The target was an acylphosphatase from an unclassified Candidatus Micrarchaeota archaeon.

Target sequence: MVFGKFVNVNARIHVDGLVQGVNYRSFTFSNARELGIVGSVENLPDGTVGIECEGEKKLIEQFVALCKRGPSGALIRKVDVAYGKPRGKFKNFSVKF

Starting antibody Fv, numbered sequentially along each chain (H: marks heavy-chain residues and L: light-chain residues; target residues have no prefix): VH: QVQLKQSGAELVRPGASVKLSCKASGYLFNVFGMNWLKKRPGQGLEWIARIDLDDDEIYYNENFKDKATLTAEKSSSNVYMQLSSLTSEDSAVYFCARSPPEGSSINPRLINVWGTGTTVTVSS VL: DIVMTQSQKFMSTSGGDRVSITCKTSQNIGTDVAWFQQKPGQSPKLLIYSASTRHTGVSDRFTGSGSGTEFIFTISYAQSEDLADYFCHQIKTDPTTFGAGTKLELK

Folding the sequences together gives this model.
Amino acid sequence: MVFGKFVNVNARIHVDGLVQGVNYRSFTFSNARELGIVGSVENLPDGTVGIECEGEKKLIEQFVALCKRGPSGALIRKVDVAYGKPRGKFKNFSVKF
Amino acid sequence: QVQLKQSGAELVRPGASVKLSCKASGYLFNVFGMNWLKKRPGQGLEWIARIDLDDDEIYYNENFKDKATLTAEKSSSNVYMQLSSLTSEDSAVYFCARSPPEGSSINPRLINVWGTGTTVTVSS
Amino acid sequence: DIVMTQSQKFMSTSGGDRVSITCKTSQNIGTDVAWFQQKPGQSPKLLIYSASTRHTGVSDRFTGSGSGTEFIFTISYAQSEDLADYFCHQIKTDPTTFGAGTKLELK
Repeated sequence: MVFGKFVNVNARIHVDGLVQGVNYRSFTFSNARELGIVGSVENLPDGTVGIECEGEKKLIEQFVALCKRGPSGALIRKVDVAYGKPRGKFKNFSVKF
Repeated sequence: QVQLKQSGAELVRPGASVKLSCKASGYLFNVFGMNWLKKRPGQGLEWIARIDLDDDEIYYNENFKDKATLTAEKSSSNVYMQLSSLTSEDSAVYFCARSPPEGSSINPRLINVWGTGTTVTVSS
Repeated sequence: DIVMTQSQKFMSTSGGDRVSITCKTSQNIGTDVAWFQQKPGQSPKLLIYSASTRHTGVSDRFTGSGSGTEFIFTISYAQSEDLADYFCHQIKTDPTTFGAGTKLELK
């Protein structure tokens, strides 16, 4: 039985495709700030994008859907998502360079 | 672009009703809250009500619960406010304004986007 | 209802100076305050929330501080585009309430 209205989760999202140099991190940052989600996004050395985020479960699910769509300049081939318990390590959403 | 486009100016007679509209675009409409606010010249803003579009729950300022009624049409991303039994005290600019989702890390009472405003003039 | 008081209705600037606007509250609201800018004929714009957090895209010339019952909004370098009405908003509880505003004018 679930008590309370909100369930927080951690999500780790890995995005493969033509996803660097297409404003993917800016797109992610803007949507995370709009939804009140904390975490970070970074370009990875293999050309993919890594995201770790925490927030209310329904809002994280909406955010994952946005990440699967991406900005208009991106080509998304694969999005892997792993859910877990909140770790409480983020205060805001940031872009790692 | 996040936009809240409001309907045009209204000139109405005392005792009538008016329905104001607010068309949202550029964001996930069903995830955010929407507020209505009143601004009269020389006075501070007054908060009228907020609808949470996720669950359709509506929170009214007690002073407006017999004056204002909020509804929404999710298929068109519209929120409406009907003002009833209009008097000269209802002459004002009315704003719709967006709030963050319930359950987010940001206070859901925060107003982060404002509509264009609708002037209502109640003739004498 | 929580009363939000901006004791200064008008303030003047010669340009380039520091301007501070105070908002006092009738109850402790922690840091649940926001600051808005409104120019004539325009909708309000969010500048500061949570007492000191700048909204995305807001110049670092705008800062906020305070907690509890007294909050201060500061423009570090007043410019002509800063001529506007500024008001505080408590967001701790419904009904949320606003200060009456402070109009920043050219001296």

All structures were computed, and every statement about binding rests on a prediction rather than a measurement.

The first mutant, with alanine in place of H:Gly103, was a poorer predicted binder than the starting design. The glycine, in CDR-H3, had grazed Phe6, Glu56 and Leu59, whereas the mutant could not be placed reliably on the target. The loop may have needed glycine's backbone freedom or small size here.

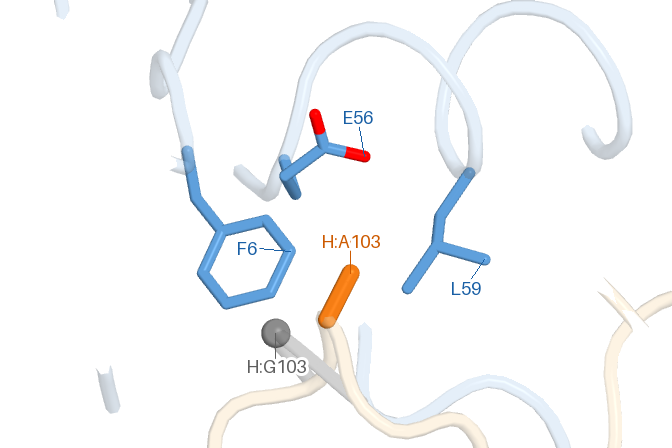
Alanine in place of H:Gly103 near Phe6, Glu56 and Leu59, with the old side chain gray, the new one orange and target residues blue. These views use one predicted model apiece and draw its polar contacts as dashes; the text goes by what most predictions agree on, which may be fewer bonds.

Tyrosine in place of H:Phe32 gave a mutant expected to be a weaker binder. This CDR-H1 phenylalanine had rested against Glu34 and Leu35 in a target helix, and with tyrosine the binding mode became uncertain. Since only a hydroxyl was added, the site probably lacked room or a hydrogen-bonding partner for it.

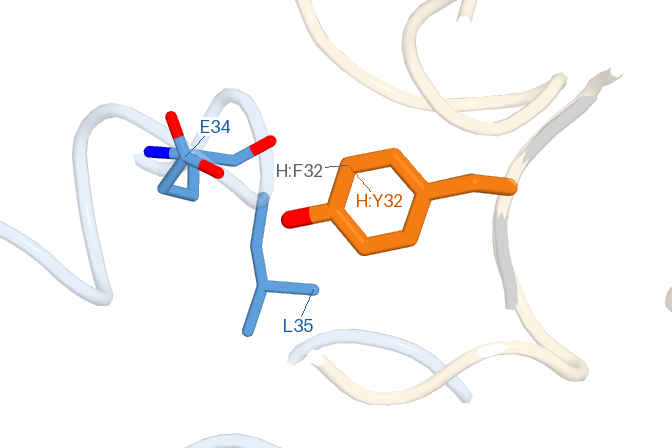
Tyrosine in place of H:Phe32, overlaid on the earlier pose, with Glu34 and Leu35.

With arginine in place of L:Tyr49, the Fv was a poorer predicted binder. The framework tyrosine had lightly brushed Arg33, and the mutant yielded no dependable complex. Repulsion between the two arginines was a plausible cause.

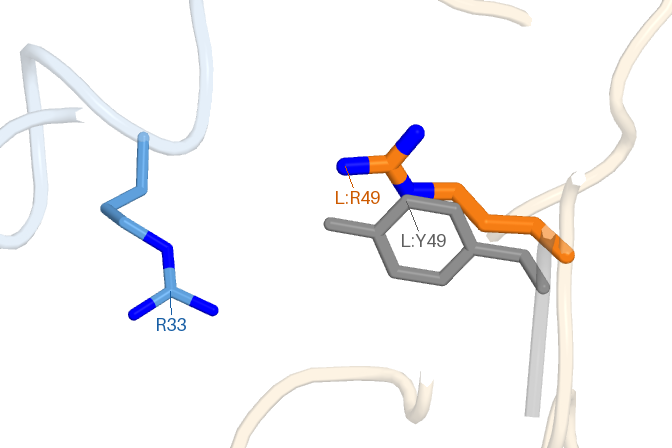
Arginine in place of L:Tyr49, with Arg33.

Isoleucine in place of H:Leu28 left the Fv an about equally good predicted binder. In CDR-H1, leucine had lain against Gln62 and Leu66 on another target helix, while isoleucine reached only Gln62. The Leu66 contact thus appeared dispensable, and the starting design remained the running best.

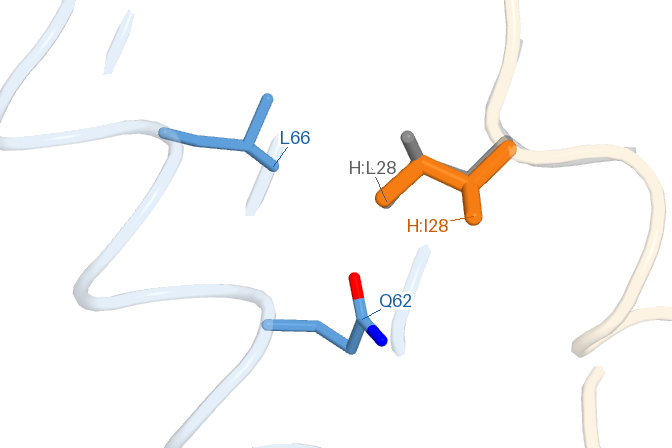
Isoleucine in place of H:Leu28, with Gln62 and Leu66.

A mutant with isoleucine in place of H:Ser105 and tyrosine in place of H:Ile106 was expected to be a much stronger binder, and became the running best. Both positions lay in CDR-H3, against Gly36 in a target loop. Isoleucine preserved the main-chain hydrogen bond to Gly36 and traded serine's additional bond to that backbone for nonpolar contact with Gly36 and the strand residue Val38. Tyrosine still covered Gly36 and added a hydrogen bond to the Arg33 backbone. A glycine leaves the neighboring main chain accessible, which may explain why large side chains fitted here, although neither substitution was tested alone.

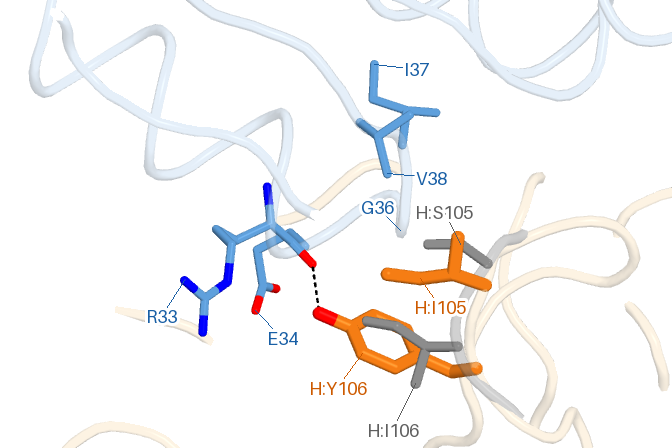
Isoleucine in place of H:Ser105 and tyrosine in place of H:Ile106, with Arg33, Glu34, Gly36, Ile37 and Val38.

Leucine in place of H:Phe32, together with arginine in place of H:Tyr106, produced a far poorer predicted binder than the running best. No trustworthy pose emerged. The pair removed the aromatic rings that had met Glu34 and Leu35 on one hand and Arg33 and Gly36 on the other, and may have put a positive charge beside Arg33. Either change could have been responsible.

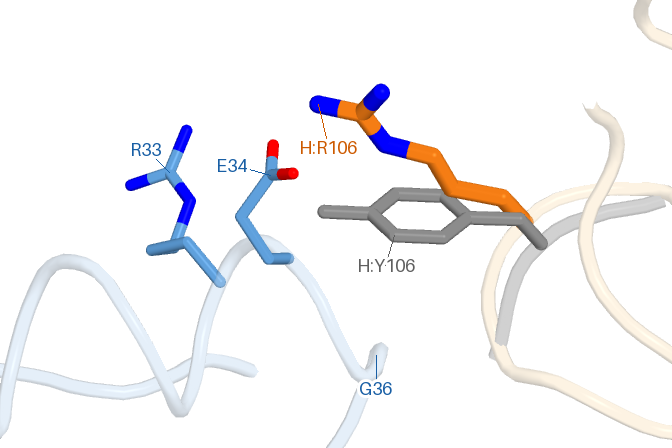
Arginine in place of H:Tyr106, overlaid on the earlier pose, with Arg33, Glu34 and Gly36.

The mutant carrying glutamine in place of H:Glu102 was a better predicted binder and became the running best. Both side chains lay against Phe6, in a loop near the target's N-terminus, so the contacts did not explain the gain. A neutral amide may have been easier than a carboxylate to shield from water beside the ring.

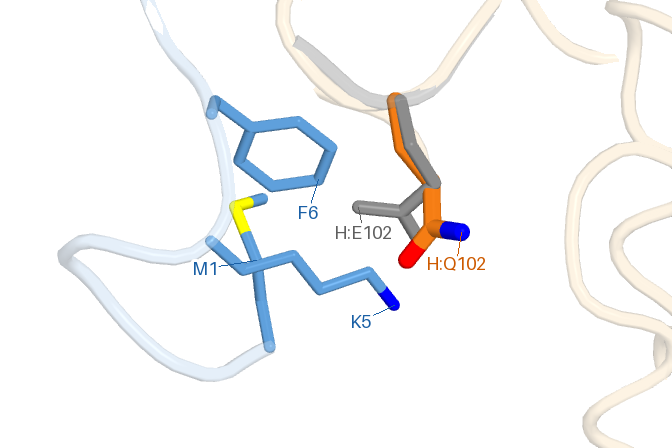
Glutamine in place of H:Glu102, with Met1, Lys5 and Phe6.

Combining lysine in place of H:Gln102 with threonine in place of H:Ile105 gave an Fv expected to be a weaker binder. Lysine maintained the Phe6 contact. Threonine kept the main-chain bond and contact with Gly36 and added a bond to its backbone, but no longer reached Val38. The extra bond apparently did not offset the lost nonpolar surface, the new charge at H:102, or both.

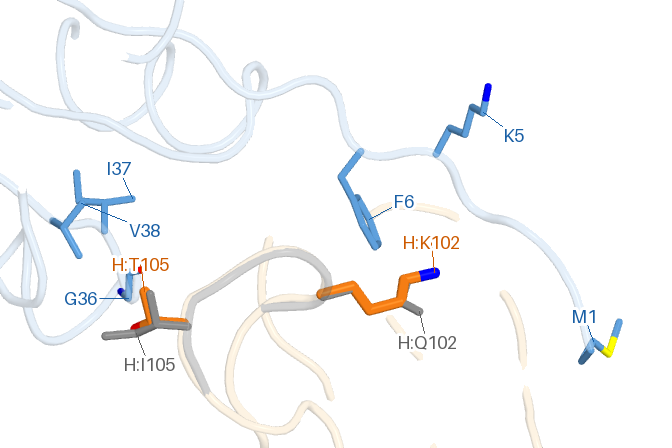
Lysine in place of H:Gln102 and threonine in place of H:Ile105, with Met1, Lys5, Phe6, Gly36, Ile37 and Val38.

With phenylalanine in place of H:Gly103 and glutamine in place of H:Ile105, the mutant was a much poorer predicted binder. The new ring pressed against Phe6 and Glu56, while glutamine held on to Gly36 but lost Val38. Elsewhere, H:Gln102 left Phe6 and the salt bridge between H:Asp55 and Lys5 disappeared. The ring may have displaced its neighbor, though the polar residue at H:105 could also have contributed.

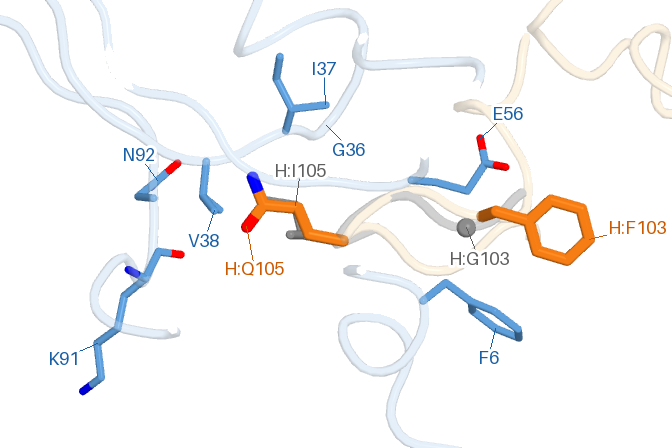
Phenylalanine in place of H:Gly103 and glutamine in place of H:Ile105, with Phe6, Gly36, Ile37, Val38, Glu56, Lys91 and Asn92.

A far weaker binder was expected from arginine in place of H:Phe32 combined with aspartate in place of H:Ser104. The original residues had met Glu34 and Leu35, and Gly36, respectively, and the mutant had no well-defined position on the target. Both substitutions put charges where neutral side chains had fitted closely, possibly at a cost in desolvation.

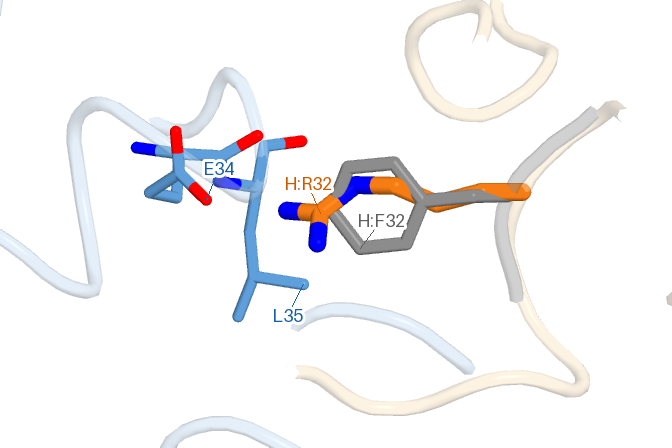
Arginine in place of H:Phe32, overlaid on the earlier pose, with Glu34 and Leu35.

On its own, arginine in place of H:Phe32 also made a far poorer predicted binder. It formed a salt bridge with Glu34 and a hydrogen bond to that residue's backbone, but the ring's packing against Glu34 and Leu35 was gone. Nonpolar fit therefore seemed to matter more here than charge pairing. This substitution was enough for a large loss, leaving the aspartate's role in the preceding mutant unresolved.

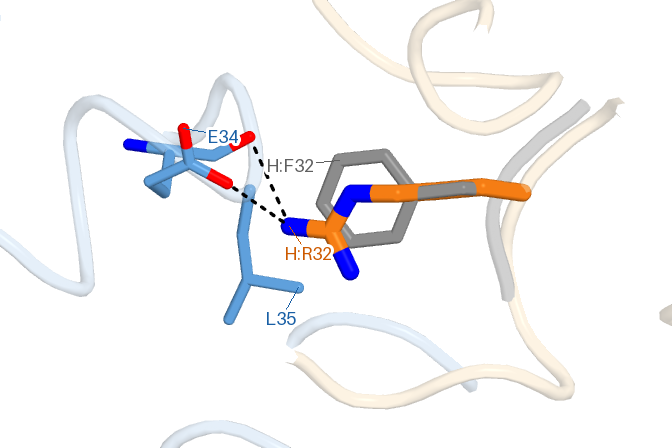
Arginine in place of H:Phe32, with Glu34 and Leu35.

Tyrosine in place of H:Pro108 resulted in an Fv expected to be a weaker binder. Neither residue touched the target consistently, so the contacts offered no explanation. Proline restricts the backbone and may have helped hold CDR-H3 in shape.

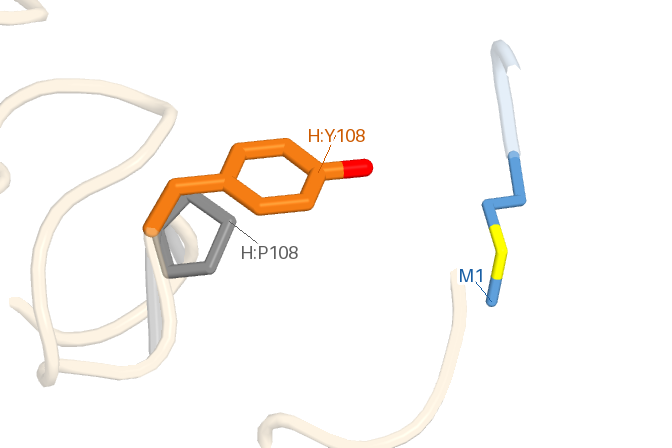
Tyrosine in place of H:Pro108, with Met1.

The mutant with valine in place of H:Leu28 and valine in place of L:Thr56 was a better predicted binder, and both substitutions passed into the running best. H:Val28 retained the Gln62 contact, by then the only one leucine made. In CDR-L2, L:Val56 just reached Arg33, where threonine had made no lasting contact. H:Asp54 in CDR-H2 also gained a hydrogen bond to Lys58 involving the backbone. A small reseating of the Fv was a possible explanation, but neither valine could be credited individually.

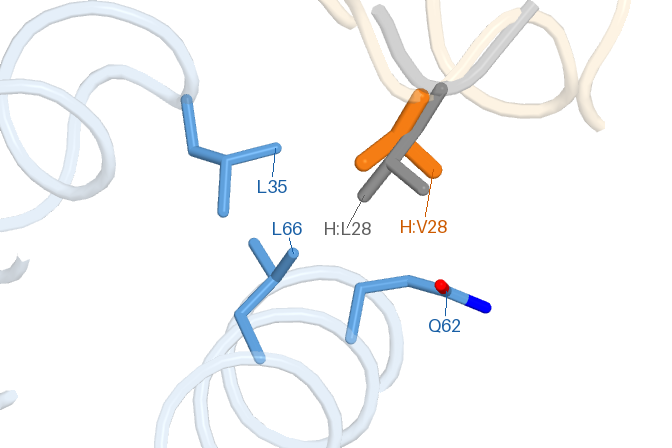
Valine in place of H:Leu28, with Leu35, Gln62 and Leu66.

Asparagine in place of H:Gly103, paired with isoleucine in place of L:Val56, gave a poorer predicted binder. Asparagine settled against Phe6 and Glu56, and isoleucine met Phe29 instead of grazing Arg33. Despite these fuller contacts, H:Gln102 lost Phe6, as it had with phenylalanine at H:103. This again suggested crowding, although the isoleucine's effect was not isolated.

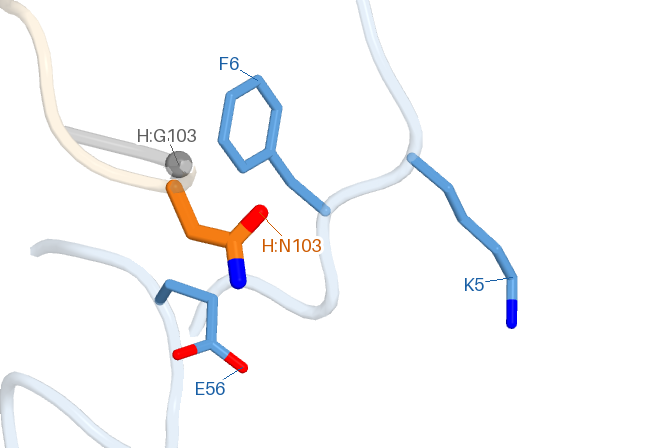
Asparagine in place of H:Gly103, with Lys5, Phe6 and Glu56.

An Fv bearing threonine in place of H:Val31 and leucine in place of H:Phe32 was expected to be a much weaker binder. In the running best, the valine lay against Leu59. Threonine contacted Leu35 instead, and leucine only skimmed Glu34. H:Tyr27 gained contacts with Leu66 and Arg69, but H:Val28 left Gln62, and the hydrogen bonds from H:Asp54 to Lys58 and from H:Tyr106 to Arg33 were lost. Reducing the hydrophobic surface of CDR-H1 appeared to shift the wider interface.

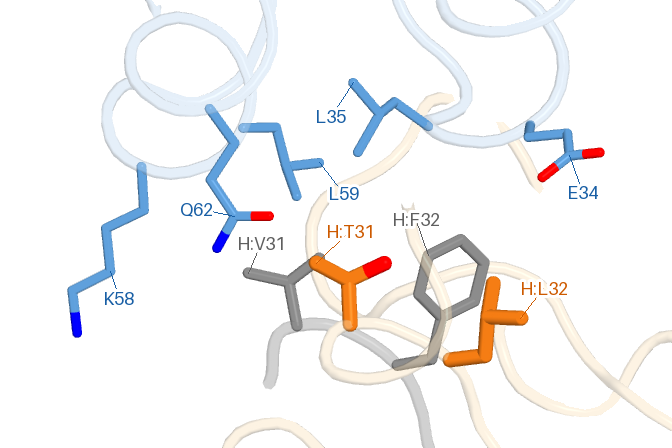
Threonine in place of H:Val31 and leucine in place of H:Phe32, with Glu34, Leu35, Lys58, Leu59 and Gln62.

Asparagine in place of H:Tyr27 and isoleucine in place of H:Val31 together yielded a far poorer predicted binder. Tyrosine had only brushed Glu34, whereas asparagine lay against Leu66 and Arg69. Isoleucine added Leu35 to the Leu59 contact, and H:Arg98 gained packing against Glu34. However, H:Phe32 lost Leu35 and H:Asp54 lost its hydrogen bond to Lys58. The larger residue at H:31 may have competed with the phenylalanine, or removing the tyrosine may have reshaped the loop.

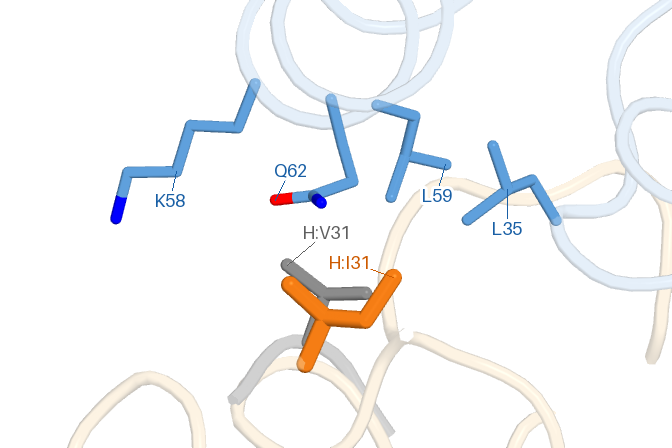
Isoleucine in place of H:Val31, with Leu35, Lys58, Leu59 and Gln62.

With leucine in place of H:Val31 and aspartate in place of H:Ser104, the Fv was expected to be a far weaker binder. The valine had touched Leu59 and the serine Gly36, but the mutant's placement was too uncertain to assign contacts. Extra bulk beside Leu59 or a carboxylate against the Gly36 backbone could each have been at fault.

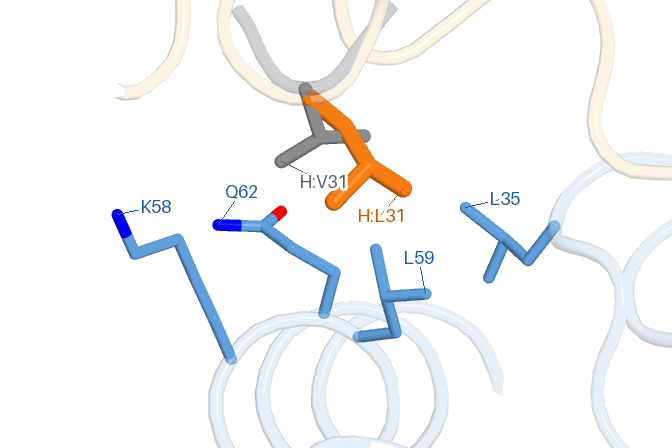
Leucine in place of H:Val31, overlaid on the earlier pose, with Leu35, Lys58, Leu59 and Gln62.

Valine in place of H:Gln102 and tryptophan in place of H:Gly103 made a much poorer predicted binder. The indole lay against Phe6 and Glu56, while valine, unlike glutamine, had no persistent target contact. H:Asp54 exchanged its hydrogen bond to Lys58 for a salt bridge. As before, filling the space at H:103 coincided with H:102 losing Phe6, although the shorter valine might have fallen short regardless.

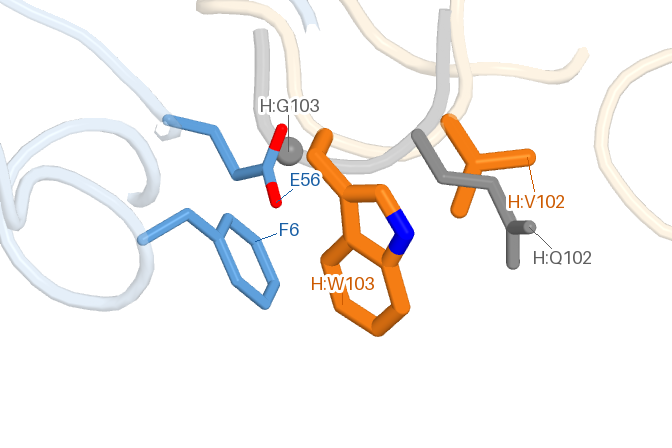
Valine in place of H:Gln102 and tryptophan in place of H:Gly103, with Phe6 and Glu56.

The best design overall carried H:Val28, H:Gln102, H:Ile105, H:Tyr106 and L:Val56. It had a confidently modelled interface and was expected to be a much stronger binder than the starting Fv.

Final sequence: VH: QVQLKQSGAELVRPGASVKLSCKASGYVFNVFGMNWLKKRPGQGLEWIARIDLDDDEIYYNENFKDKATLTAEKSSSNVYMQLSSLTSEDSAVYFCARSPPQGSIYNPRLINVWGTGTTVTVSS VL: DIVMTQSQKFMSTSGGDRVSITCKTSQNIGTDVAWFQQKPGQSPKLLIYSASTRHVGVSDRFTGSGSGTEFIFTISYAQSEDLADYFCHQIKTDPTTFGAGTKLELK

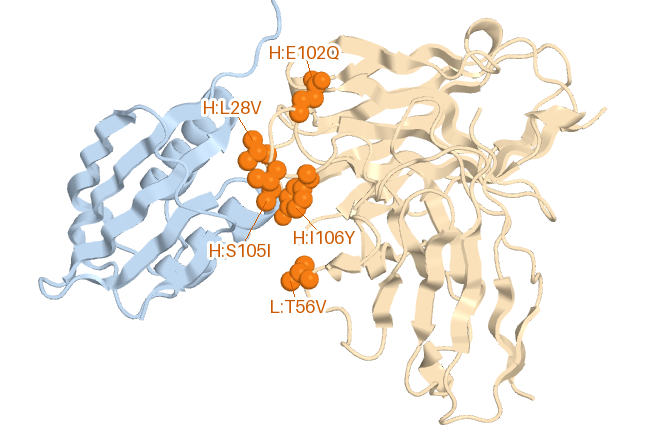
The final complex, with the target pale blue, the binder pale orange and side chains differing from the start as orange spheres.

The predictions favored a binder that covered Arg33 through Gly36 and the adjacent Leu59 with mostly neutral, closely fitting side chains. In CDR-H1, this meant phenylalanine at H:32 against Glu34 and Leu35, valine at H:31 against Leu59, and an aliphatic residue such as valine at H:28 against Gln62. In CDR-H3, the largest gain came from isoleucine at H:105, bonded through its main chain to Gly36, together with tyrosine at H:106, bonded to the Arg33 backbone. Neutral glutamine was preferred at H:102 beside Phe6, and the small H:Ser104 remained against Gly36. H:Pro101 on Leu35 and Leu59, the H:Arg98 salt bridge with Glu34, and H:Asp54 at Lys58 completed the interface but were never varied.

The predictions argued against replacing H:Phe32, H:Gly103 or H:Pro108, and against arginine at L:49 near Arg33. Changes at H:31, aspartate at H:104 and polar replacements for H:Ile105 were also disfavored, though only in combination with other substitutions. Added contacts, even a salt bridge, were generally not favored when they came at the expense of existing packing on Leu35 or Phe6.